# Side-chain swaps in a nanobody against Pseudomonas porin F

The target is the OmpA-like domain of outer membrane porin F from Pseudomonas aeruginosa.

Target sequence: AVAEVVRVQLDVKFDFDKSKVKENSYADIKNLADFMKQYPSTSTTVEGHTDSVGTDAYNQKLSERRANAVRDVLVNEYGVEGGRVNAVGYGESRPVADNATAEGRAINRRVEAEVEAEA

Starting nanobody, numbered sequentially along the chain: QVQLVESGGGLVQAGGSLRLSCAASGFIFVISAMGWYRQAPGKQRELVAAISFFGYTDYGDSVKGRFTISRGNAKNTVYLQMNSLSVEDTAVYYCARLRTYRRGLFGDDGVDYWGQGTQVTVSS

Predicted starting complex, target first:
């Protein structure tokens, strides 16, 4: 079988320097969980990201904590099988917006899900 | 063997409506993000609308409120309903598959496959 992969940005909010999933962020996580339950051959890697403020080592740990927080909601709150959900952090290494502006940094503080399915 | 086949383009009077369809095959449609882009003569190709695999939508500023993107997962089809058309909407409209759906960041580099395009011409 040929695996298909798509990446989607989840609208998951974190305060500066925090990894707690805010209550208004659960909708996207639930939508992903519901989708994965509807399509049982899917798996996901939750990808955490930071802006460029702070050291690389600090941001790596923060991004890992953000990814794991989202994974824990998928698995523990919404019942997705743990073997189907991986979590990784990328720290500040994969910006998608300009870290020189406050707006760009807010965009870079994000979680994405790489969703994989087989035909 | 990815195929995106647009239909529904044509000539329409200003103020009118058109509905574009894009029939998709050769990939797992239900996990795909999809979009409509357009290119008018002498202009860069721009986002019209995008839809995520679980139904979130985003629109270009010039079409917001007038155009609606939707998807029919059972038919592997994405749609663009275009209302209140003006001559500025004249363009070739392309169906696109998006490898990455990031709200507000819909440049061409997120597209991994383009359809052939369908011409929409709005006359006054």
């Amino acid at each position: 079988a040929v695996a298909e992969v798509v990446r989607v940005q989840l609208d998951v909010k974190f305060d500066f320097d925090k990894s707690k999933v805010k209550e208004n962020s659960y909708a996207d996580i639930k939508n992903l969980a519901d989708f994965m339950k509807q399509y049982p051959s899917t798996s996901t890697t939750v990808e955490g990201h930071t802006d460029s403020v702070g050291t690389d080592a600090y941001n790596q740990k923060l991004s890992e904590r953000r990814a794991n927080a989202v994974r824990d909601v998928l698995v523990n709150e919404y019942g997705v099988e743990g073997g189907r959900v991986n979590a990784v952090g990328y720290g500040e290494s994969r910006p998608v917006a300009d870290n020189a502006t406050a707006e760009g940094r807010a965009i870079n503080r994000r979680v994405e899900a790489e969703v994989e399915a087989e035909a | 063997q990815v195929q995106l086949v647009e239909s529904g383009g044509g000539l329409v009077q200003a103020g009118g409506s058109l509905r574009l369809s894009c029939a998709a095959s050769g990939f797992i449609f239900v996990i795909s993000a999809m979009g409509w882009y357009r290119q008018a003569p002498g202009k860069q190709r721009e986002l019209v609308a995008a839809i995520s695999f679980f139904g979130y939508t985003d629109y270009g500023d010039s079409v917001k409120g007038r155009f609606t993107i939707s998807r029919g997962n059972a038919k592997n089809t994405v749609y663009l309903q275009m209302n209140s058309l003006s001559v500025e909407d004249t363009a070739v409209y392309y169906c696109a598959r998006l490898r990455t759906y990031r709200r507000g960041l819909f440049g061409d580099d997120g597209v991994d496959y383009w359809g052939q395009g369908t011409q929409v011409t709005v006359s006054s």

All structures and binding outcomes here are computed predictions, not measurements.

## F27H

The binder's Phe27, in CDR1, only grazes target Glu4. How does binding shift, if at all, with histidine here?

Prediction: It doesn't shift appreciably, so the starting design remains the incumbent, the best so far. The pose moves, and His27 meets target Tyr39 and hydrogen-bonds to the Glu118 backbone. Binder Ile28 leaves target Ala117, Glu118 and Ala119, so gains and losses may cancel.

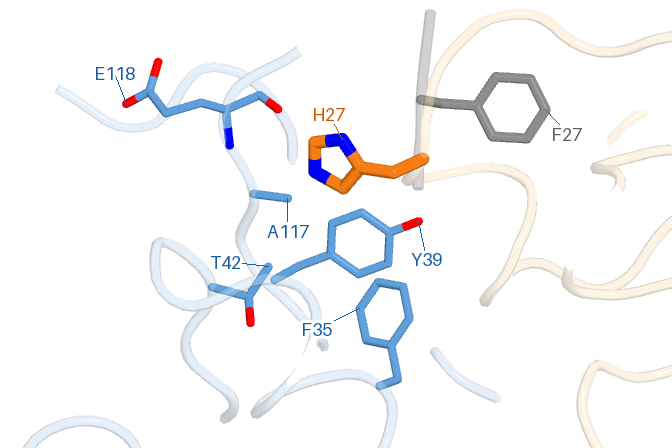
F27H near target Tyr39 and Glu118, with the old binder laid onto the new pose, the old side chain gray, the new one orange and target residues blue. Each close-up shows one of several predicted models, with close polar atoms joined by dashes; the text goes by what most predictions agree on, which may be fewer bonds.

## R102K

In CDR3, binder Arg102 forms a salt bridge with target Glu112 and touches Gln9 and Val96, close to the target's positive Arg7 and Arg110. Does a lysine design bind more tightly or more loosely than the incumbent?

Prediction: Far more loosely, and the swap is dropped. No reliable pose emerges. Lysine keeps the charge, so arginine's longer reach or broad guanidinium group may be what matters.

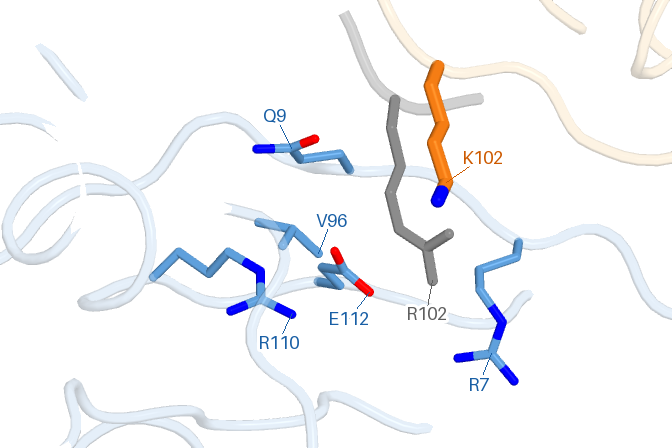
R102K beside target Arg7, Gln9, Val96, Arg110 and Glu112.

## A33N

The binder's small Ala33, in CDR1, scarcely reaches target Val6. Does asparagine leave affinity unchanged?

Prediction: No, affinity increases, and this design becomes the incumbent. Asn33 rests against target Val6 and hydrogen-bonds to the Arg7 backbone. A somewhat larger side chain probably fills space that alanine leaves empty beside this strand.

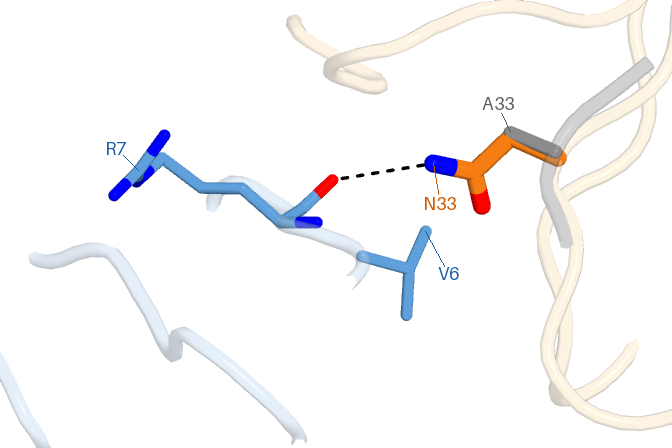
A33N beside target Val6 and Arg7.

## F106L

Binder Phe106, in CDR3, has no lasting contact with the target. Which way, if either, does leucine move binding?

Prediction: Binding stays about level, and the incumbent stands. Leu106 makes no lasting contact either, which may explain the tolerance, although binder Ile31 loses touch with target Glu4 and Phe35.

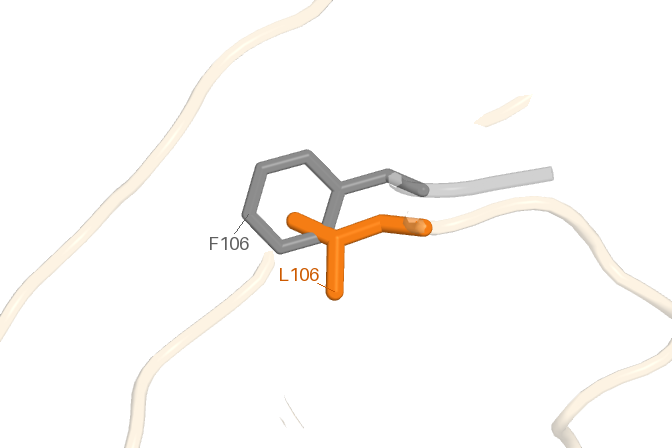
F106L, with no target residue close enough to be drawn.

## F54L

The binder's Phe54, in CDR2, lies against target Val8, Leu10, Asn31 and Leu32. Is binding tighter or looser with leucine?

Prediction: Tighter, so F54L joins A33N in the incumbent. Leu54 nestles against Leu32 and Phe35 on the target helix, while binder Tyr56 gains contact with target Val8. A compact, branched side chain seems to suit this hydrophobic patch better than a flat ring.

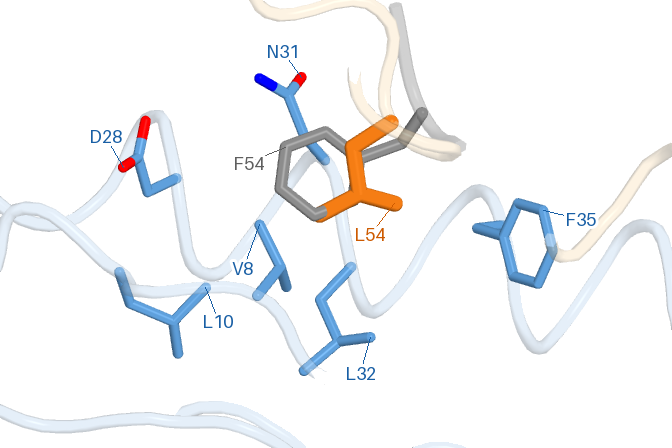
F54L among target Val8, Leu10, Asn31, Leu32 and Phe35.

## T100S

Binder Thr100, in CDR3, leans on target Arg7. Does affinity survive a swap to serine?

Prediction: Yes, it is essentially intact, and the incumbent keeps threonine. Lacking the methyl group, Ser100 only brushes target Arg7, which suggests that this contact contributes little.

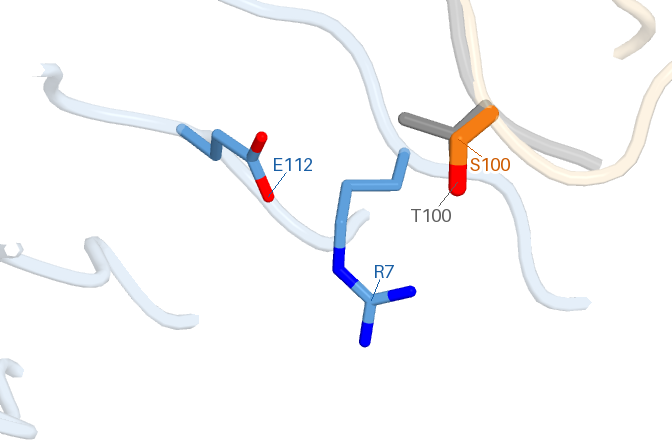
T100S near target Arg7 and Glu112.

## N33W

The binder's Asn33 touches target Val6 and hydrogen-bonds to the Arg7 backbone. How does binding respond, if at all, to tryptophan?

Prediction: It shifts sharply downward, and the swap is discarded. Trp33 still bonds to the target's Arg7 backbone and now touches Val8 in place of Val6. However, binder Arg99 loses its backbone hydrogen bond with target Arg7, and binder Thr100 loses its contact there too. The bulky indole probably pushes CDR3 away from the target strand.

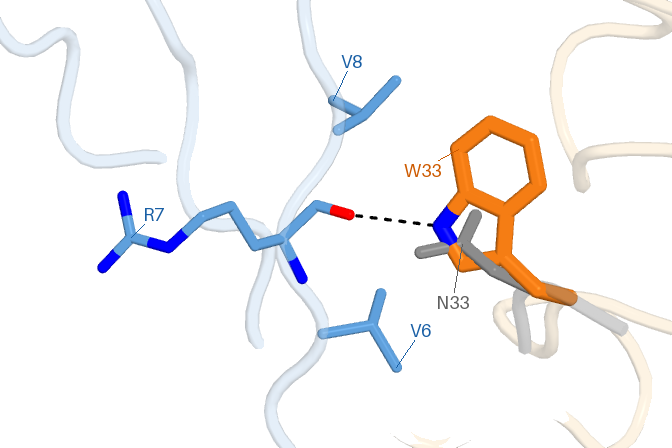
N33W beside target Val6, Arg7 and Val8.

## I28T

In CDR1, binder Ile28 contacts target Glu4, Glu118 and Ala119. Does threonine tighten or loosen the hold?

Prediction: Neither; the design binds about as well, and the incumbent stays. Thr28 retains only the contact with target Glu4. Touching the end of the target chain appears to add little.

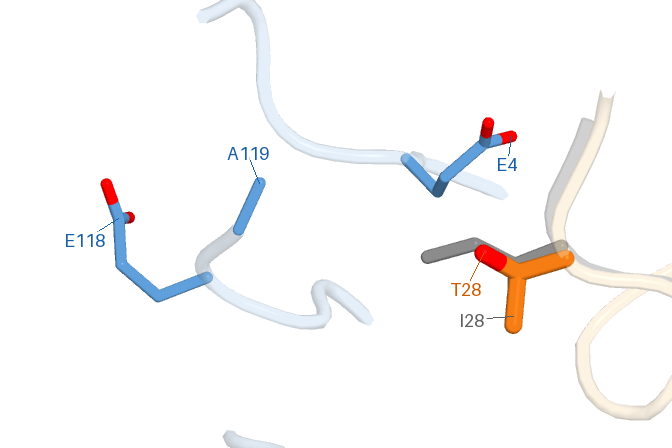
I28T near target Glu4, Glu118 and Ala119.

## Y101F

Binder Tyr101, in CDR3, pairs its backbone with those of target Arg7 and Gln9 and sits against Val8. Does phenylalanine preserve affinity?

Prediction: Yes, affinity holds about steady, and the incumbent is unchanged. Phe101 makes the same contacts, as one might expect when the hydrogen bonds come from the backbone. The hydroxyl seems dispensable.

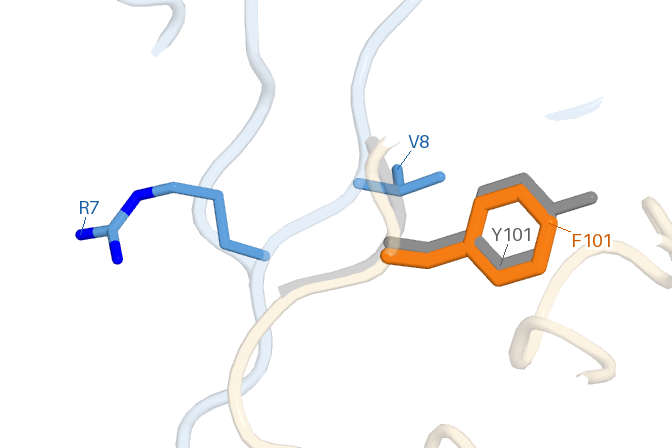
Y101F beside target Arg7 and Val8.

## N33I

The incumbent's Asn33 lies against target Val6 and offers a hydrogen bond to the Arg7 backbone. What shift in binding, if any, comes with isoleucine?

Prediction: A slight upward one, making this design the incumbent. Ile33 keeps the contact with target Val6 but gives up the hydrogen bond. Binder Arg99 gains a salt bridge with target Glu4 and a hydrogen bond to the Val5 backbone. Taken together, the swaps at position 33 suggest that a medium-sized fit against target Val6 matters more than a polar bond.

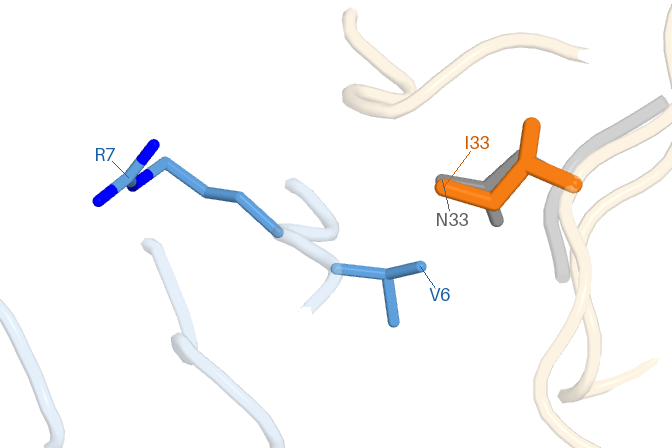
N33I beside target Val6 and Arg7.

## R97N

The binder's Arg97, in CDR3, makes only glancing contact with target Glu4. Does an asparagine design bind more tightly or more loosely?

Prediction: Far more loosely, so arginine stays. Asn97 has no stable contact with the target, and binder Tyr56 trades target Val8 for Asn31. These changes do not explain so large a loss. Arginine might support the loop's shape or attract target Glu4 from a distance.

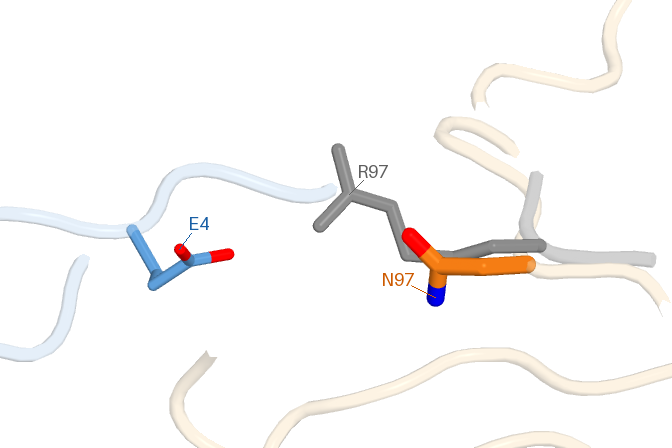
R97N near target Glu4.

## R99M

Binder Arg99, in CDR3, forms a salt bridge with target Glu4, hydrogen-bonds to the Val5 backbone and pairs backbone to backbone with Arg7. Does methionine leave affinity intact?

Prediction: Probably not; affinity likely drops, and the incumbent remains. Of those interactions, Met99 keeps only the backbone pairing, and binder Ile31 loses contact with target Phe35. The contacts alone do not establish which change, if any, is costly.

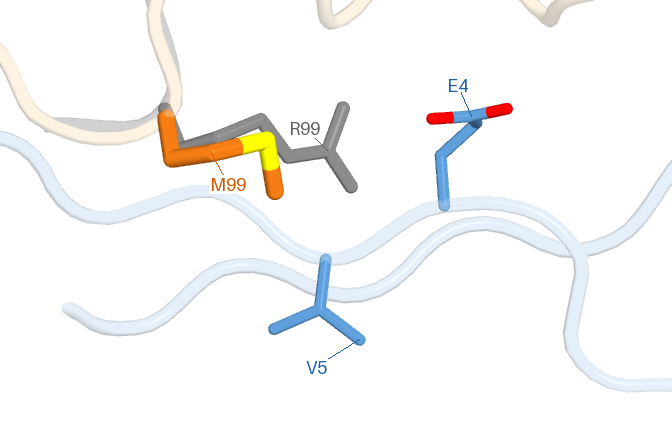
R99M near target Glu4 and Val5.

## T100Y

The binder's Thr100 rests on target Arg7. Does tyrosine shift binding, and if so, which way?

Prediction: It shifts downward, and threonine is retained. Tyr100 still touches target Arg7, but binder Tyr56 and Tyr101 lose target Val8, and binder Arg103 trades its backbone hydrogen bond to target Gln9 for a salt bridge with Asp28. The large ring may unsettle its neighbours along the strand.

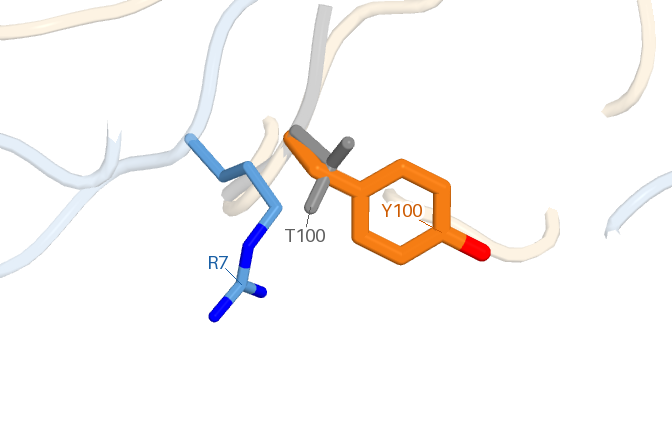
T100Y beside target Arg7.

## R99L

Binder Arg99 engages target Glu4 and Val5 through its side chain, and target Arg7 through its backbone. Is a leucine design a tighter or looser binder than the incumbent?

Prediction: Neither; it binds about as well, and the incumbent stands. Like methionine, Leu99 keeps only the backbone bond with target Arg7. The salt bridge therefore seems optional, and its loss alone cannot explain methionine's probable disadvantage.

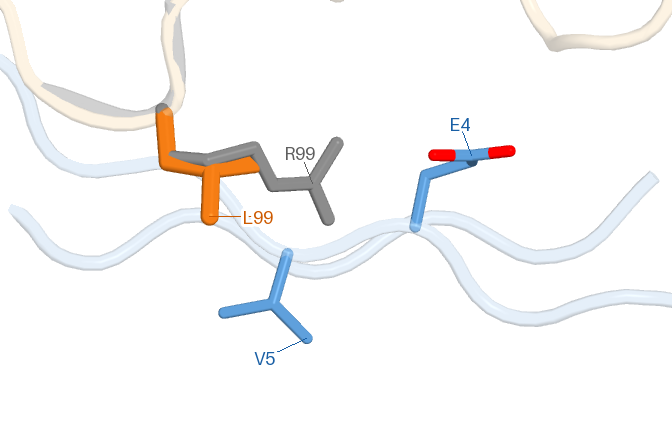
R99L near target Glu4 and Val5.

## L54Y

The binder's Leu54 sits against Leu32 and Phe35 of the target helix. Is affinity maintained with tyrosine?

Prediction: No, affinity drops steeply, and leucine stays. Tyr54 instead touches target Asp28 and Asn31 and hydrogen-bonds to Asp28. Binder Tyr56 loses its own bond to target Asp28 and its contact with Val8. The larger, polar-tipped ring apparently fits the hydrophobic patch poorly and competes with its neighbour.

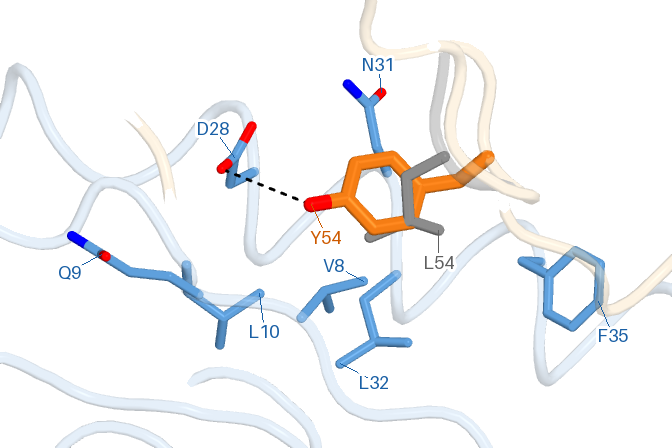
L54Y among target Val8, Asp28, Asn31, Leu32 and Phe35.

## The final design: A33I+F54L

The best design carries A33I+F54L, reached through A33N, F54L and then N33I. It is predicted to bind far better than the starting nanobody, and its interface is modelled with confidence.

Final sequence: QVQLVESGGGLVQAGGSLRLSCAASGFIFVISIMGWYRQAPGKQRELVAAISFLGYTDYGDSVKGRFTISRGNAKNTVYLQMNSLSVEDTAVYYCARLRTYRRGLFGDDGVDYWGQGTQVTVSS

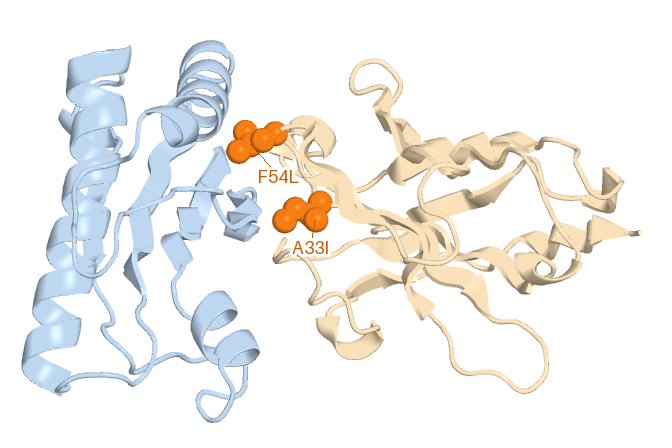
The whole final complex, with the target pale blue, the binder pale orange and the A33I+F54L side chains as orange spheres.

## What this target wants from a binder

The predictions favor hydrophobic cover for the target's strand residues Val6, Val8 and Val115 and its helix residues Leu32 and Phe35. Binder Ile31, Ile33, Phe53 and Leu54 supply it, while binder Tyr56 touches target Val8 and hydrogen-bonds to Asp28. Among the side chains tried, medium-sized aliphatic ones do best at binder positions 33 and 54.

They also favor a CDR3 that runs along the target strand, with the backbone at binder positions 99 and 101 pairing with target Arg7 and Gln9. This leaves some freedom in the binder: leucine at 99, serine at 100 and phenylalanine at 101 are each tolerated, as are the swaps tried at 27, 28 and 106. Arginine is preferred at binder position 102, opposite target Glu112, and at 97, despite its scant direct contact.

The predictions disfavor tryptophan at binder position 33, aromatic rings at 54, tyrosine at 100 and probably methionine at 99. They also weigh heavily against asparagine at 97 and lysine at 102, so neither a sparse contact nor a conserved charge makes a swap safe.